The target is a bacterial Rep family protein.

Target sequence: MAKYTKASTWGMVVYPESAPENWQELLSETFMQFAVSPLHDKDINPDGEIKKPHWHVILIWDGPVTQNAAMKIAEKVNAPQPVKLESVRGAYR

Starting minibinder: SVDEIDERTVRKIRRAKGNEEVRKALRDGELKSETVIVRVKVPVKDEDGETEFELILRRKKKEDEQ

Predicted structure:
């Protein structure tokens, strides 16, 4: 059941190293609503190395969607597989 | 990583999206572009600080007018 859970919000990480230069425009062209963090370019791994620069992106749908729908959006910006973000009520069915 | 996005952040983002002021701006078409940017302050997971997300909302196309 949890494996097939739908959610209306999904989190993904976008890397400037991999993403198209116009990745936010690509998302906007889908009429996707999304939220973008500031660029994280100073995070440090536990081993003392600097993490790759990245943005945290929250993808927002009007209703619950599957992981496959979220992955299609991530593919447009060359981002790794998105993860479900917990909703206030739980996106069950 | 995704651990930095918690339920409080998601809740605040969704609440900002539904804010009456934002909805009015999207309806009224006074914006210079079809995109609305709303800045939302959210807590940083496992830290005392806050960070700021930009919520990007796209107006419905004007094709309904033409």
């Amino acid at each position: 059941m949890a494996k097939y859970t739908k959610a209306s919000t999904w989190g993904m990480v976008v890397y400037p190293e991999s993403a198209p230069e116009n990745w936010q425009e690509l998302l906007s062209e889908t009429f996707m609503q999304f939220a973008v963090s500031p660029l994280h370019d100073k995070d440090i791994n536990p081993d003392g190395e600097i993490k790759k620069p990245h943005w945290h992106v929250i993808l927002i749908w009007d209703g619950p969607v599957t992981q496959n729908a979220a992955m299609k959006i991530a593919e447009k910006v060359n981002a790794p597989q998105p993860v479900k973000l917990e909703s206030v009520r739980g996106a069950y069915r | 990583s995704v651990d930095e996005i918690d339920e409080r952040t998601v809740r605040k983002i969704r609440r900002a999206k539904g804010n009456e002021e934002v909805r009015k701006a999207l309806r009224d078409g006074e914006l210079k572009s079809e995109t609305v940017i709303v800045r939302v302050k959210v807590p940083v997971k496992d830290e005392d600080g806050e960070t700021e997300f930009e919520l990007i909302l796209r107006r419905k196309k004007k094709e309904d007018e033409q």

All structures and binding outcomes here are computed predictions, not measurements.

## Candidate 1

Q: Binder loop residue Ile5 rests against the target's His56, Ile58 and Leu85. Arg59 grazes target Phe31, and Lys61 has no steady partner. What do I5Q, R59I and K61W do?

A: Predicted binding is far weaker, with no reliable placement of the binder. A polar glutamine may suit Ile5's largely hydrophobic patch poorly, though no change is isolated. The starting design remains the parent, the design on which changes are made.

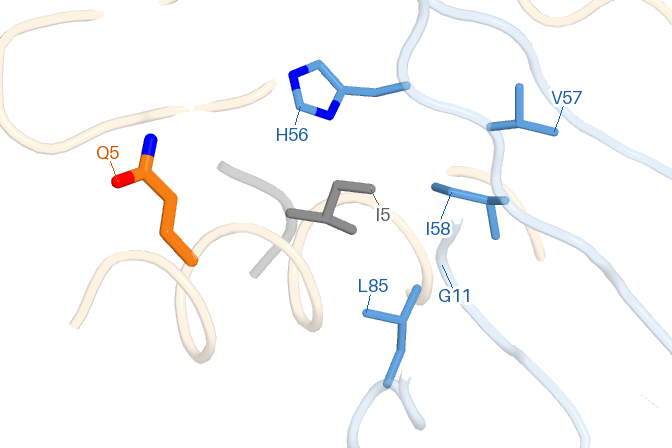
I5Q overlaid on the parent's pose near target His56, Ile58 and Leu85, with the old side chain gray, the new orange and the target blue. Each close-up shows one of several predicted models, with close polar atoms joined by dashes; the discussion ignores those that don't recur across predictions.

## Candidate 2

Q: On the binder's first helix, Arg11 brushes target Val88, Arg14 hydrogen-bonds to Ser8, and Lys17 meets Gln33 and Ile60 while salt-bridging Asp62. How do R11K, R14A and K17E fare?

A: The modelled interaction gets much weaker, and no dependable pose emerges. Removing both polar anchors while bringing negative charge near target Asp62 is a possible cause.

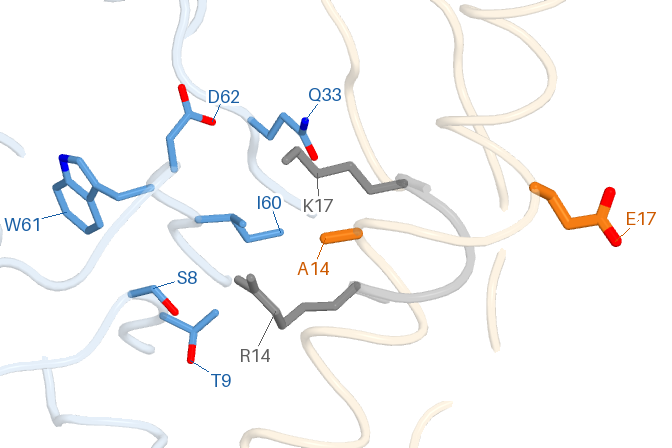
R14A and K17E beside target Ser8, Gln33 and Asp62.

## Candidate 3

Q: Binder Val10 contacts target Thr9 and Leu85. On the binder's second strand, Glu54 pairs backbones with target Val36, and Leu55 lies against Ala35. What follows from V10A, E54D and L55F?

A: Predicted binding is much weaker, and the binder's position becomes uncertain. Shrinking one hydrophobic side chain while enlarging another may spoil the fit.

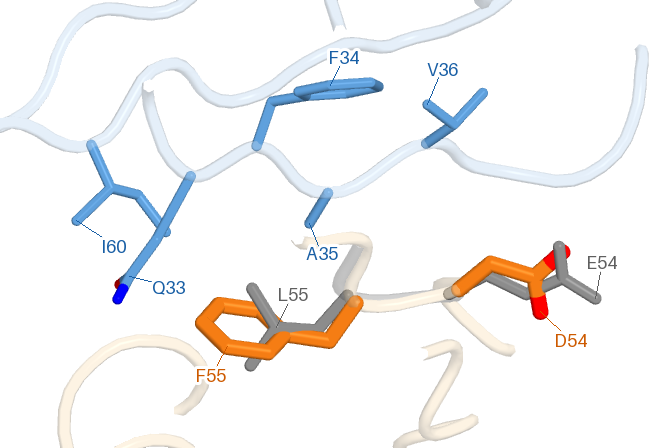
L55F and E54D near target Ala35 and Val36.

## Candidate 4

Q: R11Y, E54R and L57H replace binder residues that respectively graze target Val88, pair with Val36 and rest on Gln33. What happens?

A: The result is a far weaker modelled interaction, without a trustworthy pose. The two strand changes might disturb pairing with the target, but there are no contacts to confirm this.

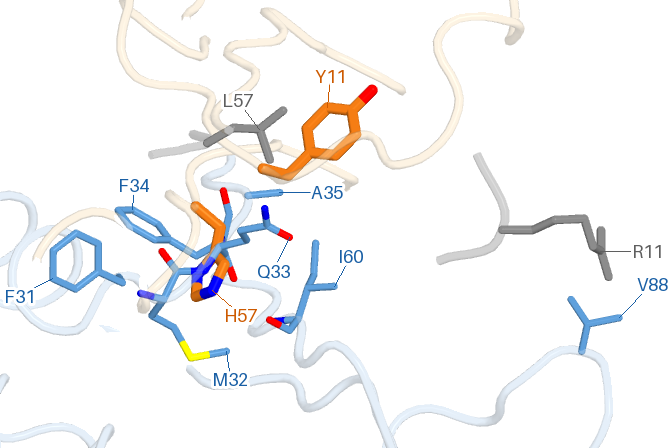
R11Y and L57H overlaid on the parent's pose near target Val88 and Gln33.

## Candidate 5

Q: Binder strand residue Phe53 sits among the target's Ala35, Val36, Ser37, His56 and Ile58, while binder Lys60 has no steady contact. What do F53W and K60R do?

A: Predicted binding is stronger, and this becomes the parent. Trp53 keeps the same neighbours, and its larger ring may fill the site better, although Arg60, now grazing target Thr30, could contribute. Binder Thr51 gains contact with target Pro38, while Lys17 loses its salt bridge.

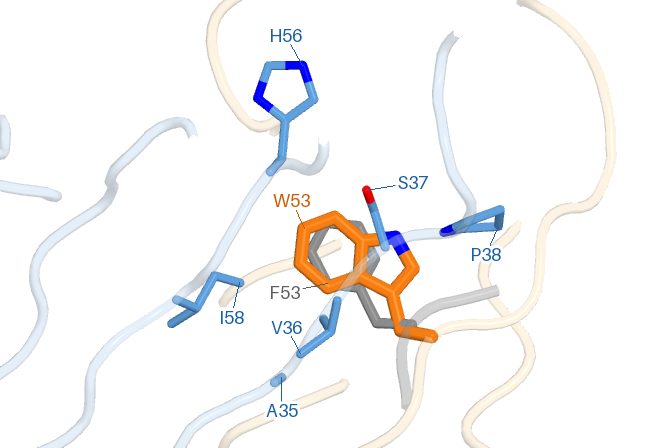
F53W among target Ala35, Val36, Ser37, His56 and Ile58.

## Candidate 6

Q: Binder Ile5 contacts target His56, Ile58 and Leu85, Glu7 brushes Glu86, and Glu54 pairs with Val36. How do I5V, E7D and E54V compare?

A: Predicted binding is about the same, so the parent stays. Val5 loses target Leu85, which Asp7 now grazes, and binder Arg14 loses its bond to Ser8. Val54 keeps the strand pairing, presumably because that bond uses only backbone atoms.

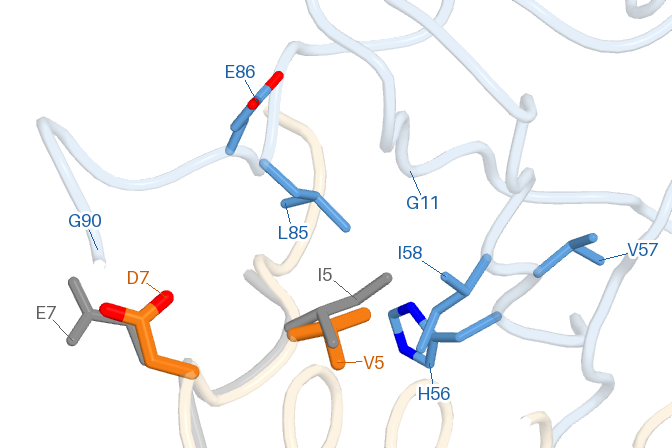
I5V and E7D near target His56, Ile58, Leu85 and Glu86.

## Candidate 7

Q: Binder Val10 lightly touches target Thr9, Ile58 and Leu85. Arg58 lies against target Ser28 and Phe31, hydrogen-bonding to the serine's backbone. What comes of V10F and R58K?

A: The modelled interaction gets weaker. Phe10 reaches target Leu85, Glu86 and Ser87, while Lys58 keeps the packing but loses the hydrogen bond. Either the ring's bulk or lysine's shorter reach could be responsible.

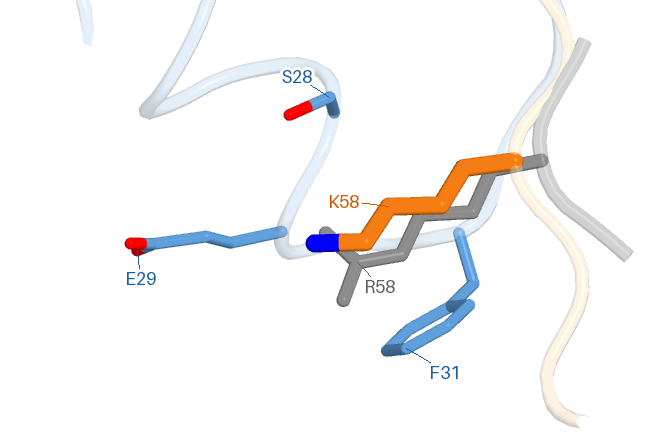
R58K beside target Ser28, Glu29 and Phe31.

## Candidate 8

Q: Binder Asp3 salt-bridges target Lys51 but lies near the like-charged Asp43. Glu7 skims target Glu86, and Glu52 skims Val36 and Pro38. What do D3E, E7I and E52D do?

A: They weaken predicted binding. Glu3 trades its charged neighbours for target His56, and Ile7 and Asp52 make only glancing contacts. Binder Lys17 regains its bridge to Asp62, so the contacts offer no clear explanation.

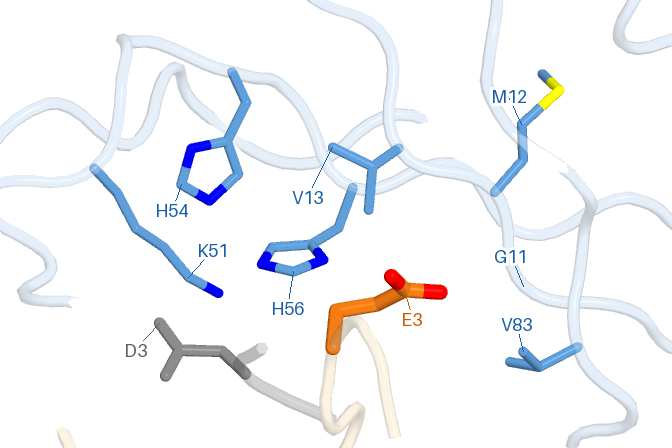
D3E near target Lys51, His54 and His56.

## Candidate 9

Q: Binder Asp3 lies near target Lys51 and Asp43, Lys17 engages Gln33 and Ile60, and Arg58 meets Ser28 and Phe31. How do D3A, K17L and R58H fare?

A: The modelled interaction gets stronger, and all three changes carry forward. Ala3 has no steady partner, and Leu17 just reaches target Ile60. His58 hydrogen-bonds with target Ser28, Met32 and Gln33 and adds packing against Phe34. Elsewhere, binder Val2 settles on Val13 and Val83, and binder Thr35 on Phe31. Relieving the repulsion at position 3 may help, as may the added packing.

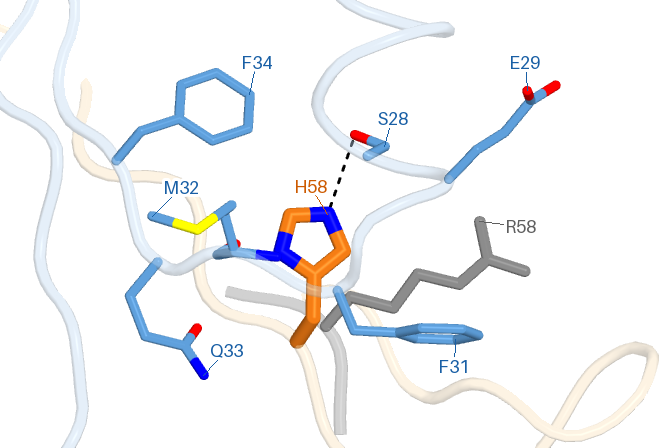
R58H among target Ser28, Phe31, Met32, Gln33 and Phe34.

## Candidate 10

Q: Binder Val2 contacts target Val13 and Val83, Glu7 has no steady partner, and His58 holds its network around target Ser28. What follows from V2L, E7P and H58R?

A: Predicted binding is stronger, giving a new parent. Leu2 fits against target Val13, His54 and His56, with a backbone hydrogen bond to His56. Ala3 gains target Met12 and Val83, and Pro7 brushes Glu86. Arg58 keeps only packing on Ser28 and Phe31, and binder Ile5 leaves His56. A better-seated N-terminal loop plausibly outweighs these losses.

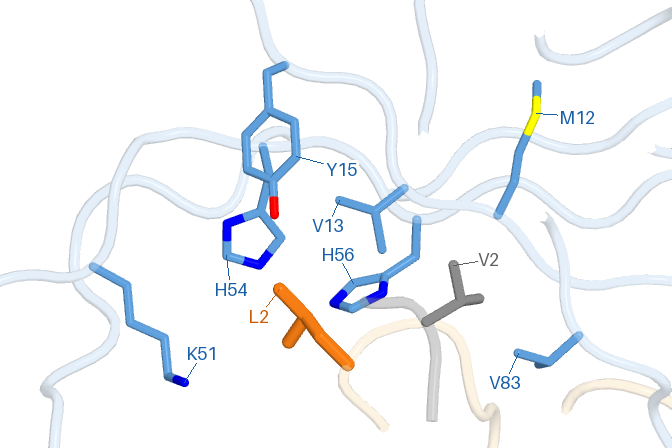
V2L beside target Val13, His54, His56 and Val83.

## Candidate 11

Q: Binder Val10 rests on target Leu85, Gly18 has no steady contact, and Glu54 pairs with target Val36. What do V10T, G18R and E54D do?

A: The modelled interaction weakens. Thr10 shifts to target Glu86, Arg18 finds no partner, Asp54 keeps the pairing, and binder Arg60 loses Phe31. Replacing glycine might affect the helix indirectly, but the contacts do not single out a cause.

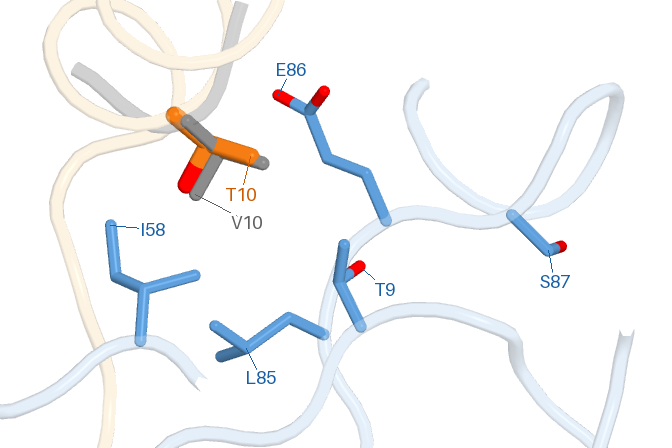
V10T near target Thr9, Leu85 and Glu86.

## Candidate 12

Q: Binder Leu2 nestles against target Val13, His54 and His56. Arg14 bonds to target Thr9, Leu17 meets Gln33, and both touch Ile60. How do L2E, R14L and L17E compare?

A: Predicted binding is weaker. Glu2 and Glu17 form salt bridges with target Lys51 and Arg89, respectively, and both helix positions still touch Ile60. These exposed charge pairs probably cannot repay the loss of Leu2's packing and the hydrogen bonds from positions 2 and 14.

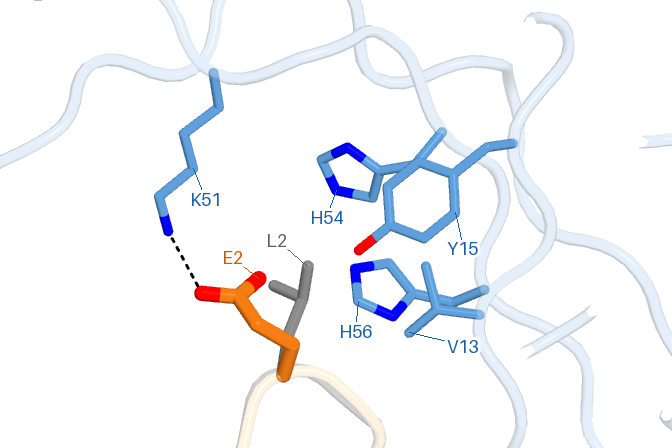
L2E near target Val13, Lys51, His54 and His56.

## Candidate 13

Q: Binder Glu54 pairs with target Val36, and Leu57, on the same strand, contacts target Gln33 in the starting design. What comes of E54D and L57Q?

A: The modelled interaction gets far weaker, with no reliable pose. Since Asp54 preserves the pairing in candidate 11, suspicion falls on losing the hydrophobic Leu57, which candidate 4 also replaces.

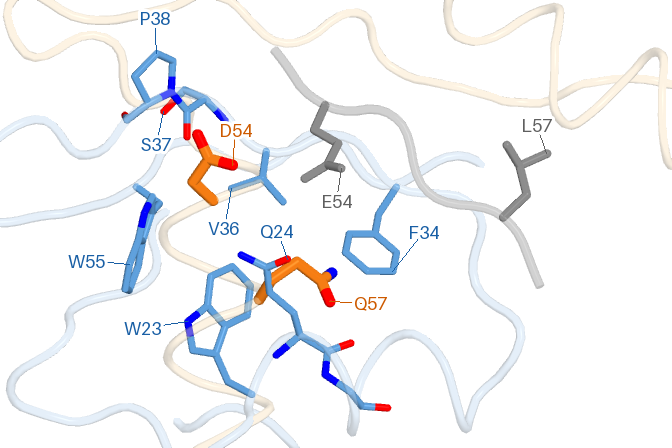
E54D and L57Q overlaid on the parent's pose near target Phe34 and Val36.

## Candidate 14

Q: Binder Arg11 has no steady contact, Ile13 sits on target Ala35 and Ile58, and Arg39, on the binder's first strand, grazes Gln24. What do R11V, I13V and R39A do?

A: Predicted binding comes out weaker. Val11 gains target Val88, Val13 keeps its neighbours, and Ala39 loses contact. Binder Leu55 gains Ala35, but Arg58 slips off target Phe31. That loss, or a looser fit from the smaller residue at 13, may be the cost.

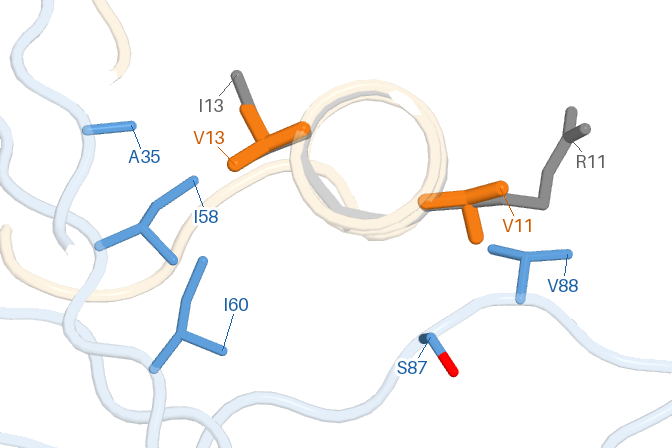
I13V and R11V near target Ala35, Ile58 and Val88.

## Candidate 15

Q: Binder Arg39 brushes target Gln24, Trp53 fills the site beside His56, and Arg60 leans on Phe31. How do R39K, W53Y and R60M fare?

A: Predicted binding is far weaker. Lys39 and Met60 have no steady partners, Tyr53 loses target His56, and binder Leu2 loses its hydrogen bond and its packing on Val13 and His54. Tyrosine's hydroxyl may suit this site poorly and unsettle the neighbouring loop, though the other changes could share the blame.

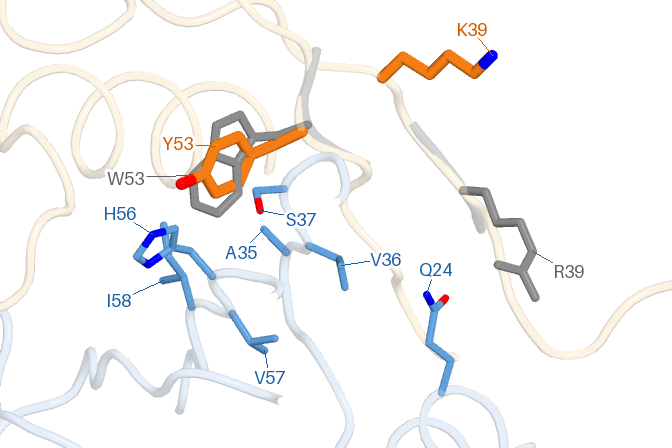
W53Y and R39K near target Gln24, Ala35, His56 and Ile58.

## Candidate 16

Q: Binder Val10 contacts target Leu85, Asp28 on the binder's second helix has no steady partner, and Glu54 pairs with target Val36. What follows from V10T, D28E and E54D?

A: The modelled interaction gets stronger, and the changes are kept. Thr10 lightly touches target Thr9, Ile58 and Leu85, Glu28 stays unengaged, and Asp54 retains the pairing. Candidate 11 shares V10T and E54D, so the difference lies in adding Glu28, keeping Gly18, or both. The contacts do not explain the gain.

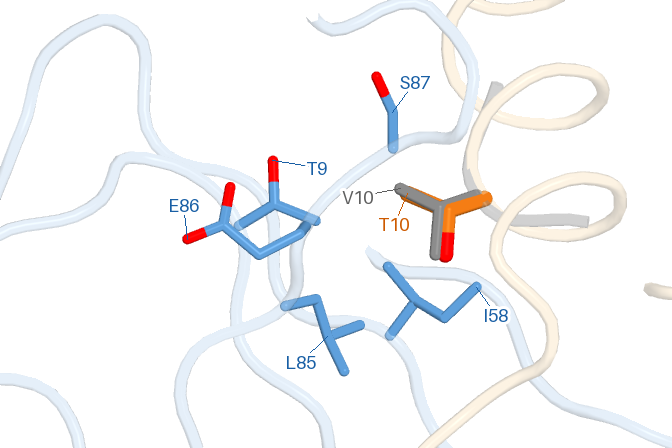
V10T near target Thr9, Ile58 and Leu85.

## What the predictions favor

Candidate 16 is the best overall, with far stronger predicted binding than the start. It carries V2L, D3A, E7P, V10T, K17L, D28E, F53W, E54D and K60R.

Final sequence: SLAEIDPRTTRKIRRALGNEEVRKALREGELKSETVIVRVKVPVKDEDGETEWDLILRRRKKEDEQ

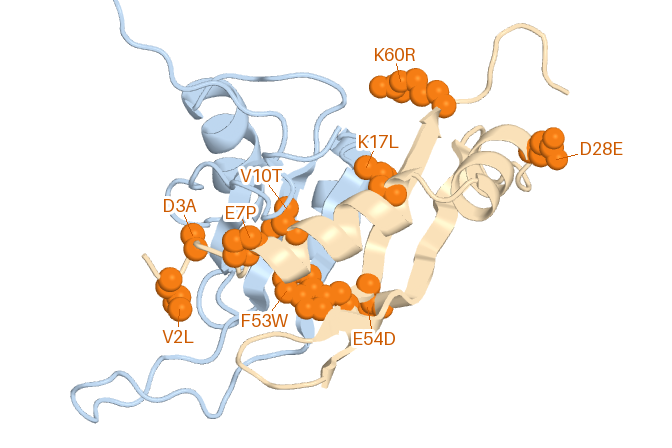
The final complex, with the target pale blue, the binder pale orange and side chains that differ from the start as orange spheres.

The predictions favor a binder strand whose positions 54 and 56 pair backbones with target Val36 and Phe34. Several side chains preserve the pairing at 54, while 53 favors a large aromatic, tryptophan, against target Ala35, His56 and Ile58. Further along, binder Arg58 and Arg60 cover target Phe31, and Arg58 also bonds to Ser28 and salt-bridges Glu25.

In the binder's N-terminal loop, nonpolar Leu2, Ala3 and Ile5 suit the target surface around Val13, His56, Val83 and Leu85. On the helix, hydrophobic Ile13 and Leu17 cover target Ala35, Ile58 and Ile60, while Arg14 supplies a hydrogen bond to Thr9.

The predictions disfavor polar replacements at binder positions 2, 5 and 57, glutamate at 17, tyrosine at 53, and trading packing for salt bridges. Because the changes come in groups, each of these preferences remains an inference.